Q: What surface of the target does this minibinder cover? The target is a PIN domain-containing protein from Synechococcales.

Target sequence: MILFCDTSALMKLLVDEAQSDQMRQISTTVDAIGVCRISWAETMAALARLQREDPVCNEDVEQARQHLIQSWKTFTIVEVSQPLVETAGRFADVFALRGYDSVQLAAAHELHINAEQSVLFACYDRRLNQAAQLLQLEVLP

Starting binder: QTFEETYRFVRRLVERTFRELGRYGPREQSRLLFRAYLAAQDAEDDMKAAGSDDRAMYAGLDAMKRDLQQAYRAL

The two are predicted to dock like this:
């Protein structure tokens, strides 16, 4: 089983926040963690924002950056190709998604249709999870 | 509105969706399939939140969701 993390789910693995215990527990039960290539930039931006908005978190943010750098080498990474962004555009239209959510869903979908293993979509957005379920992705409980 | 009334509405929506699907191109077919899927999921969520134990109705909603998923995949 591959645990595909959208950027918000990846953040929960890197810092302690709501549902971090769930994410860490699930991550120990899967064979691999999958991410979209763009999740690097999105995660670094989210960490920088957390640091700007709550300076008490400075050390936690730096530890999270180092954790991401080390873990990134072990992730299954879905590239953002022209065919993938075209799929994302269709998903954004059909499912009424924001552009970056549609790229995340398209990446999880590509992994789902190409992998020999099942894909668990780790996401905390209701609309994105409903779209994933229509696509026959497994979602978090 | 009762759970049974909502279930009948969702069933009719799904049946109409499949009956009329061929009138539309793939993009609109996808939107119609998703709309029907959301209606079935919302009905199931409402039943779960109320603690309903109506197994036949859950099974019917699950079957509709599976049919909609397969139809989407076939596009």
């Amino acid at each position: 089983m591959i645990l595909f993390c959208d950027t918000s789910a990846l953040m929960k693995l890197l810092v302690d926040e709501a549902q971090s215990d769930q994410m860490r527990q699930i991550s120990t039960t899967v064979d691999a963690i999958g991410v979209c290539r763009i999740s690097w930039a999105e995660t670094m931006a989210a960490l920088a924002r957390l640091q700007r908005e709550d300076p008490v978190c400075n050390e936690d943010v730096e530890q999270a950056r180092q954790h991401l750098i080390q873990s990134w080498k072990t992730f299954t990474i879905v590239e953002v190709s022209q065919p993938l962004v075209e799929t994302a555009g269709r998903f954004a239209d059909v499912f009424a998604l924001r552009g970056y959510d549609s790229v995340q869903l398209a990446a999880a979908h590509e992994l789902h249709i190409n992998a020999e293993q099942s894909v668990l979509f780790a996401c905390y957005d209701r609309r994105l999870n409903q779209a994933a379920q229509l696509l026959q992705l497994e979602v978090l409980p | 509105q009762t759970f049974e009334e909502t279930y009948r509405f969702v069933r009719r929506l799904v049946e109409r969706t499949f009956r009329e699907l061929g009138r539309y191109g793939p993009r609109e077919q996808s939107r119609l399939l998703f709309r029907a899927y959301l209606a079935a999921q919302d009905a199931e969520d409402d039943m779960k939140a109320a603690g309903s134990d109506d197994r036949a109705m859950y099974a019917g909603l699950d079957a509709m969701k599976r049919d909609l998923q397969q139809a989407y995949r076939a596009l």

A: A mostly helical patch, with hydrophobic Val94, Phe95, Ala131, Leu134 and Leu135 alongside polar Asp93, Arg126, Arg127, Gln130, Gln133 and Gln136. The binder covers it with helices 2 and 3. All structures and effects on binding here are computed predictions, not measurements.

Q: Could the binder change Q70H weaken the interaction with the target?

A: Unlikely; predicted binding stays similar. On helix 3, glutamine and histidine alike only graze the target's Gln136, so little seems at stake. The start remains the running best.

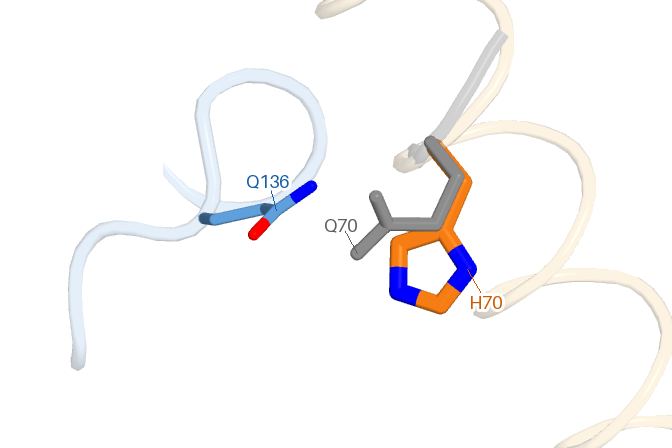
Q70H near target Gln136, with the old side chain gray, the new one orange and target residues blue. The close-ups each come from a single predicted structure, whose polar contacts are dashed; only those that persist from model to model count as bonds in the text.

Q: Does D45Y confer improved recognition of the target?

A: No; modelled recognition is about the same, so Asp45 stays. Its salt bridge from helix 2 to the target's Arg126 goes, and tyrosine finds no lasting partner. New hydrogen bonds from binder Gln41 to target Gln130 and Gln133 may compensate.

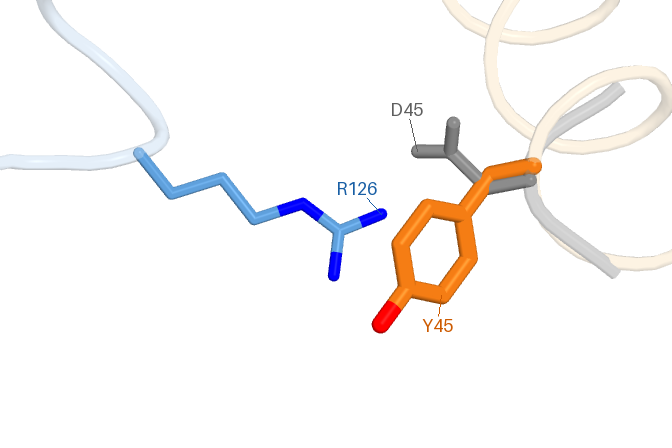
D45Y beside target Arg126.

Q: Can you tell me whether Y37F improves or worsens binding?

A: It improves predicted binding and joins the running best. Either ring, on helix 2, rests against the target's Gln133 and Leu134, and shedding the hydroxyl may suit that leucine's nonpolar surface. Elsewhere, binder Gln41 gains a hydrogen bond to target Gln133, while binder Gln69 loses a backbone hydrogen bond to target Gln136.

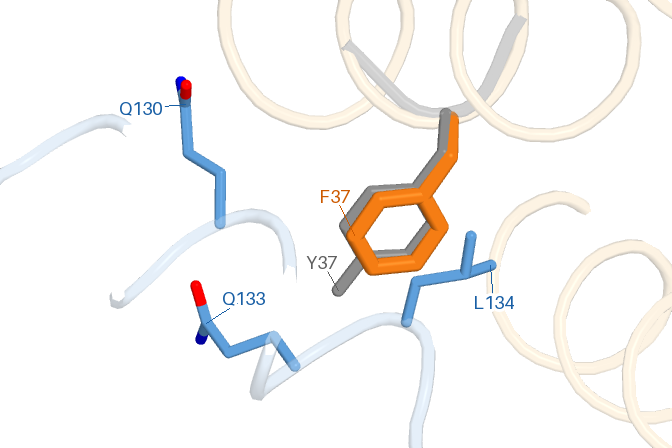
Y37F with target Gln130, Gln133 and Leu134.

Q: What is the expected affinity change for the L38S variant?

A: A large predicted increase, and the change is kept. Leu38, on helix 2, leans on the target's Gln130, whereas serine hydrogen-bonds to it. A small hydroxyl probably suits that amide better than a bulky hydrocarbon, and may leave room for binder Gln41, which now also lies against Gln130.

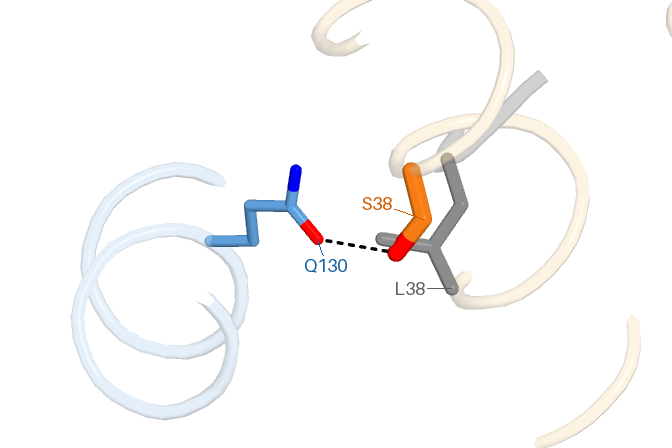
L38S beside target Gln130.

Q: Could R27N+Q70T weaken the interaction?

A: Unlikely; it is expected to stay similar, and neither change is kept. Arg27, on helix 2, forms a salt bridge with the target's Asp93, while asparagine only brushes Asp93 and Val94. Threonine at binder position 70 remains at the fringe of target Gln136. The bridge appears dispensable, at least in this pairing.

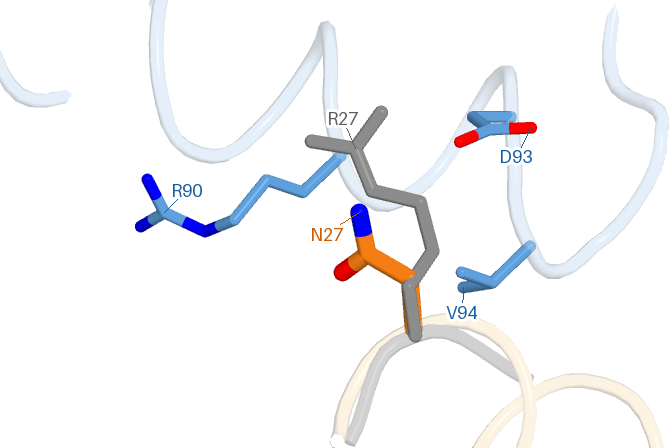
R27N with target Arg90, Asp93 and Val94.

Q: Does S38H improve recognition of the target?

A: No, predicted recognition worsens sharply, so Ser38 stays. Histidine still hydrogen-bonds to the target's Gln130 and also presses against it, and binder Asp46 gains a salt bridge to target Arg126. Those contacts don't explain the loss, but leucine also trails serine, which suggests limited room.

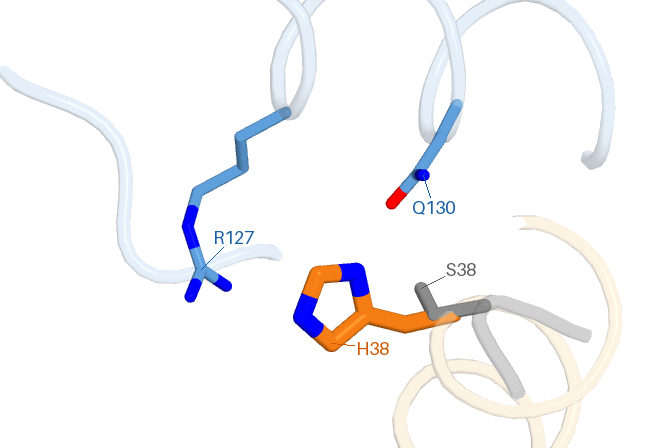
S38H with target Arg127 and Gln130.

Q: Does Q69I improve or worsen binding?

A: It worsens computed binding and is dropped. From helix 3, Gln69 hydrogen-bonds to the backbone of the target's Gln133 and lies against Leu134 and Gln136. Isoleucine preserves the packing, but its side chain cannot hydrogen-bond, which is the likely cost.

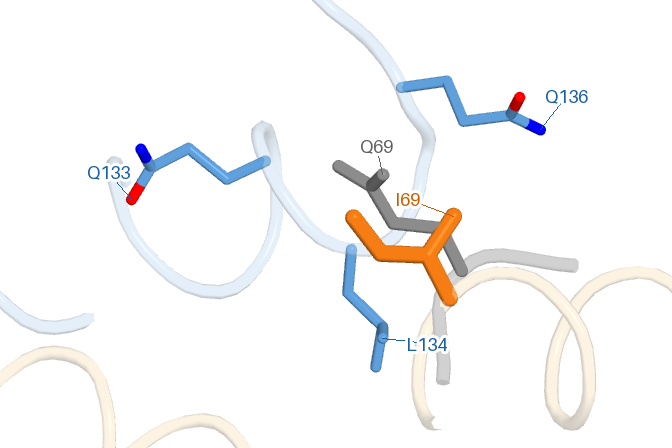
Q69I with target Gln133, Leu134 and Gln136.

Q: What affinity change is expected for F37Y?

A: A predicted decrease, so Phe37 stays. This step restores the starting tyrosine, which meets the same target residues, Gln133 and Leu134. The contacts don't separate the rings, but the preference for phenylalanine holds with either leucine or serine at binder position 38.

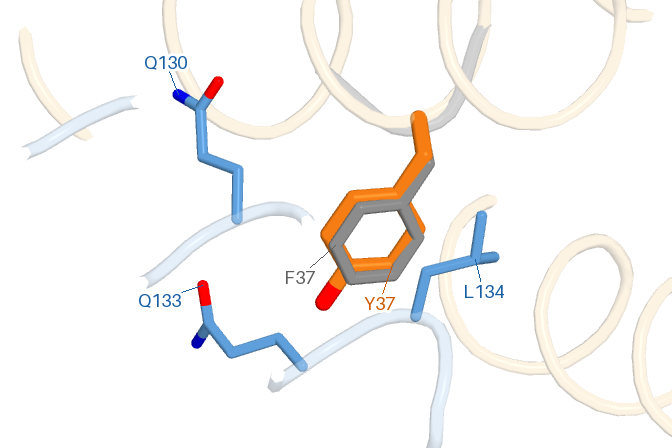
F37Y with target Gln130, Gln133 and Leu134.

Q: Could Q69M weaken the interaction with the target?

A: Yes, it is predicted to weaken it greatly, and Gln69 stays. Methionine touches the target's Leu134 but gives up the hydrogen bond to Gln133's backbone and the contacts with Gln136. Gains elsewhere, including a salt bridge from binder Asp46 to target Arg126, apparently cannot replace them.

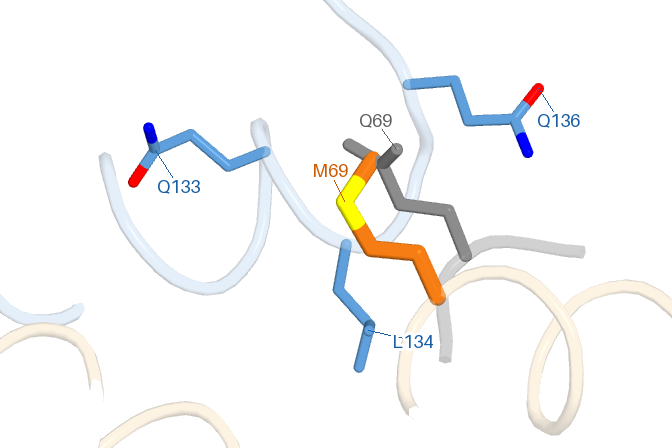
Q69M with target Gln133, Leu134 and Gln136.

Q: Does F9D confer improved recognition?

A: Yes, modelled recognition improves, and Asp9 enters the running best. This position is on helix 1, and neither residue makes a lasting contact with the target, so the contacts offer no explanation. An indirect effect on how the binder's helices sit together is possible.

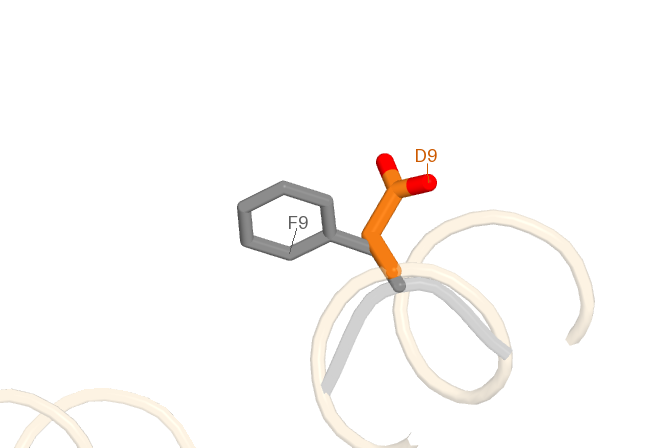
F9D, with no target residue close enough to be drawn.

Q: Can you tell me whether Q69A improves or worsens binding?

A: It worsens predicted binding and is set aside. Alanine scarcely reaches the target's Leu134, and loses both the hydrogen bond to Gln133's backbone and the packing against Gln136. A methyl group is presumably too short for the job.

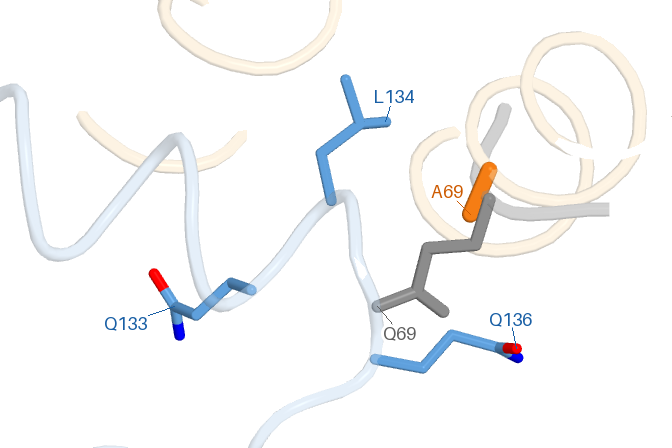
Q69A with target Gln133, Leu134 and Gln136.

Q: What is the expected affinity change for S38H, now with Asp9 present?

A: Again a large predicted decrease, so serine stays. Histidine keeps the hydrogen bond to the target's Gln130 and adds packing, but binder Gln41 loses its hydrogen bond to target Gln133. Binder Asp45 and Asp46 gain salt bridges to target Arg126 without rescuing the variant. Crowding remains a plausible cause.

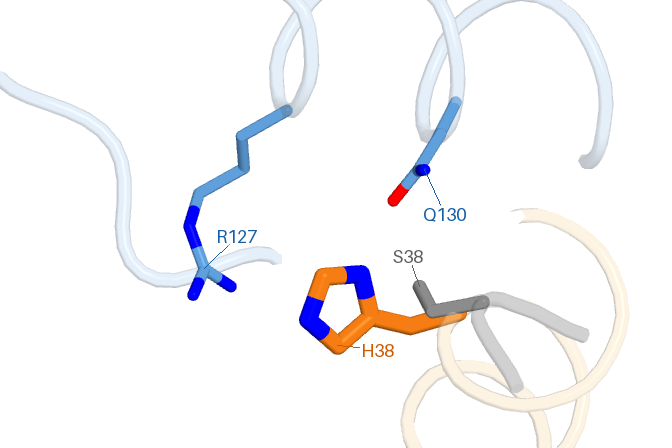
S38H beside target Arg127 and Gln130.

Q: Could R31V+F37Q weaken the interaction?

A: Yes, the modelled interaction is much weaker, and both are dropped. On helix 2, valine retains Arg31's contact with the target's Val94 but loses its salt bridge to Asp93. Glutamine retains Phe37's contact with target Leu134 but not with Gln133. Either loss could matter, and this step cannot separate them.

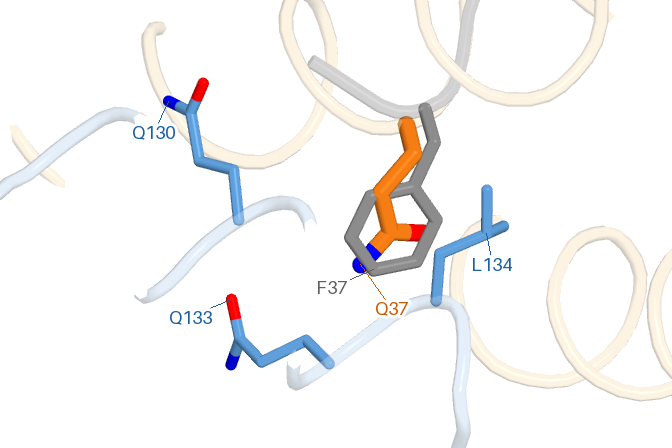
F37Q with target Gln130, Gln133 and Leu134.

Q: Does R31A+L68F improve recognition of the target?

A: No, predicted recognition worsens, and neither is kept. Alanine loses the salt bridge to the target's Asp93 and most of the contact with Val94. Binder position 68, on helix 3, only skims target Leu134 with either residue. The visible losses are at position 31, though the larger Phe68 could also contribute.

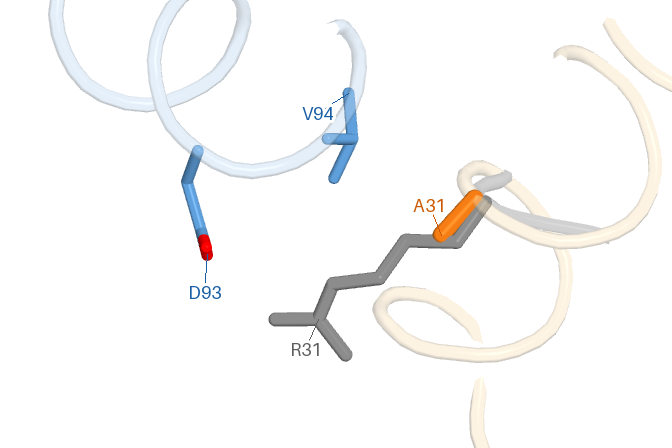
R31A with target Asp93 and Val94.

Q: Does F37L improve or worsen binding?

A: It greatly worsens computed binding, so Phe37 stays. Leucine reaches the target's Leu134 but not Gln133. Binder Gln41 and Gln69 also lose their hydrogen bonds to Gln133, and binder Arg31 comes away from target Val94, although new polar contacts form with target Arg126 and Arg127. The broad aromatic ring may hold its neighbours in position.

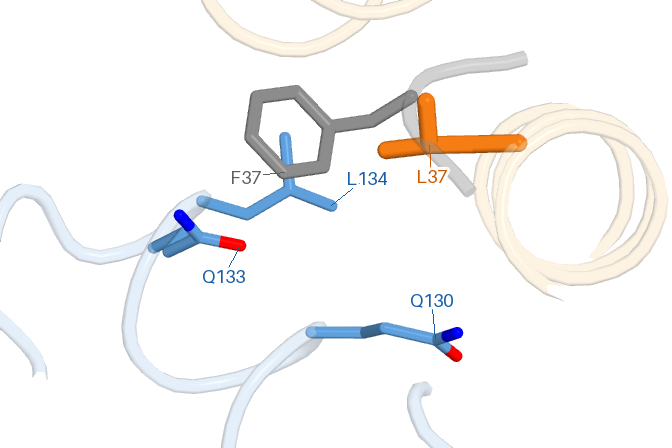
F37L with target Gln130, Gln133 and Leu134.

Q: What is the expected affinity change for S30G+R31I?

A: A predicted increase, and both join the running best. On helix 2, glycine gives up most of Ser30's contact with the target's Val94, while isoleucine stays against that valine without Arg31's salt bridge to Asp93. A branched hydrocarbon may suit Val94 well, but neither change can be credited alone.

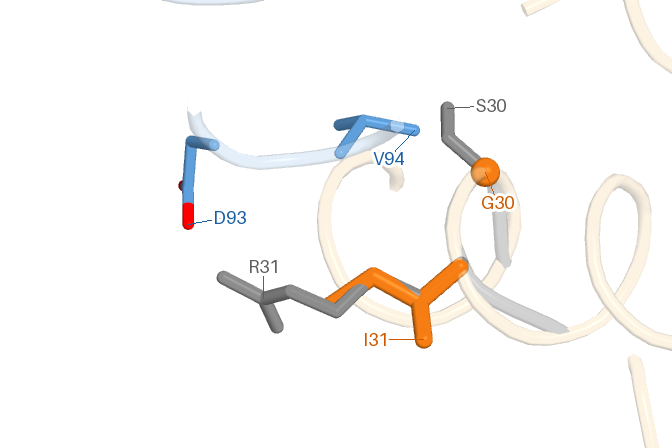
S30G+R31I with target Asp93 and Val94.

Q: Could R73F weaken the interaction with the target?

A: Yes, it is predicted to, and Arg73 stays. In the running best, this helix 3 arginine hardly meets the target's Gln136, whereas phenylalanine settles against Leu135 and Gln136. The added contact doesn't explain the decline.

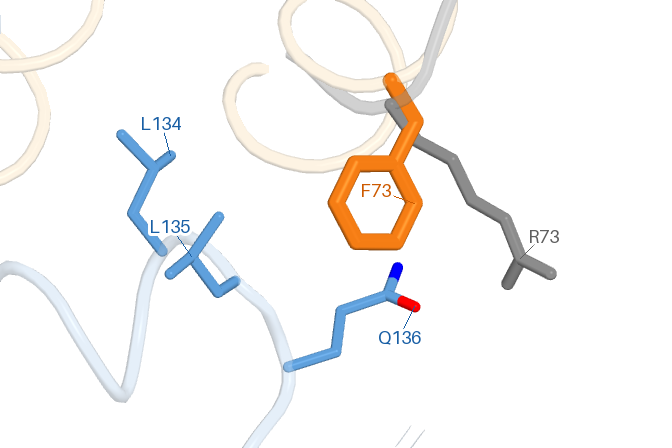
R73F with target Leu134, Leu135 and Gln136.

Q: Does Q69E confer improved recognition?

A: No, modelled recognition is far worse, so Gln69 stays. Glutamate keeps the packing against the target's Leu134 and Gln136 but loses the hydrogen bond to Gln133's backbone. It has nearly glutamine's shape, but brings a negative charge and lacks the amide that can donate to a backbone carbonyl. Every replacement here loses that bond, which suggests it matters.

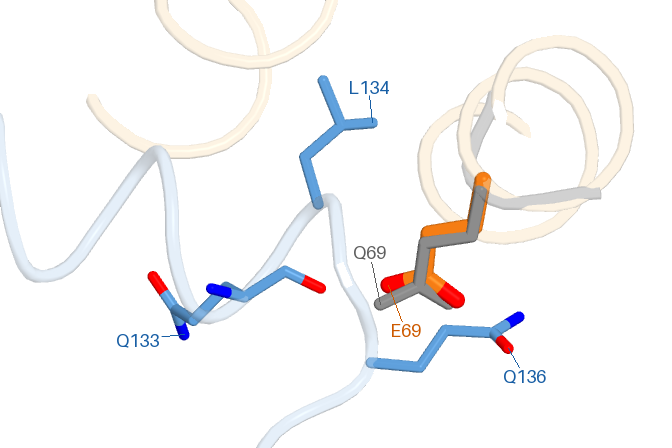
Q69E with target Gln133, Leu134 and Gln136.

Q: Which design is best overall?

A: The one carrying F9D+S30G+R31I+Y37F+L38S. Its predicted binding is far better than the start's, and its interface is modelled with confidence.

Final sequence: QTFEETYRDVRRLVERTFRELGRYGPREQGILLFRAFSAAQDAEDDMKAAGSDDRAMYAGLDAMKRDLQQAYRAL

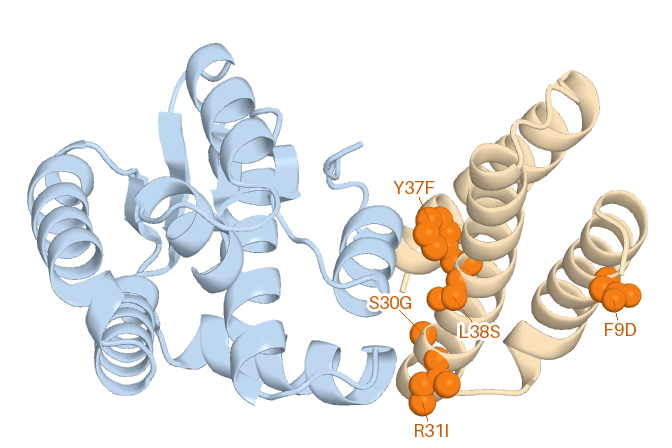
The whole final complex, with the target pale blue, the binder pale orange and side chains that differ from the start as orange spheres.

Q: What does this target want from a binder?

A: The predictions favor aromatic rings on its hydrophobic patch, with well-placed hydrogen bonds beside them. Binder Phe34 and Tyr72 both cover the target's Phe95 and Leu134, though neither is varied here. At binder position 37, phenylalanine against target Gln133 and Leu134 beats tyrosine and leucine. Position 38 does best with a small polar serine facing target Gln130, and position 69 with glutamine bonding to the backbone of target Gln133. Binder Gln41 adds a hydrogen bond to that same residue, and binder Asp42 a salt bridge to target Arg126.

Near the target's Val94, the predictions favor binder Gly30 and Ile31 as a pair, and away from the interface they prefer Asp9 to phenylalanine. They seem to care little about binder position 70 or the salt bridges from positions 27 and 45. They disfavor bulk at 38, phenylalanine at 73, losing the ring at 37, and hydrophobic or acidic replacements for the amide at 69.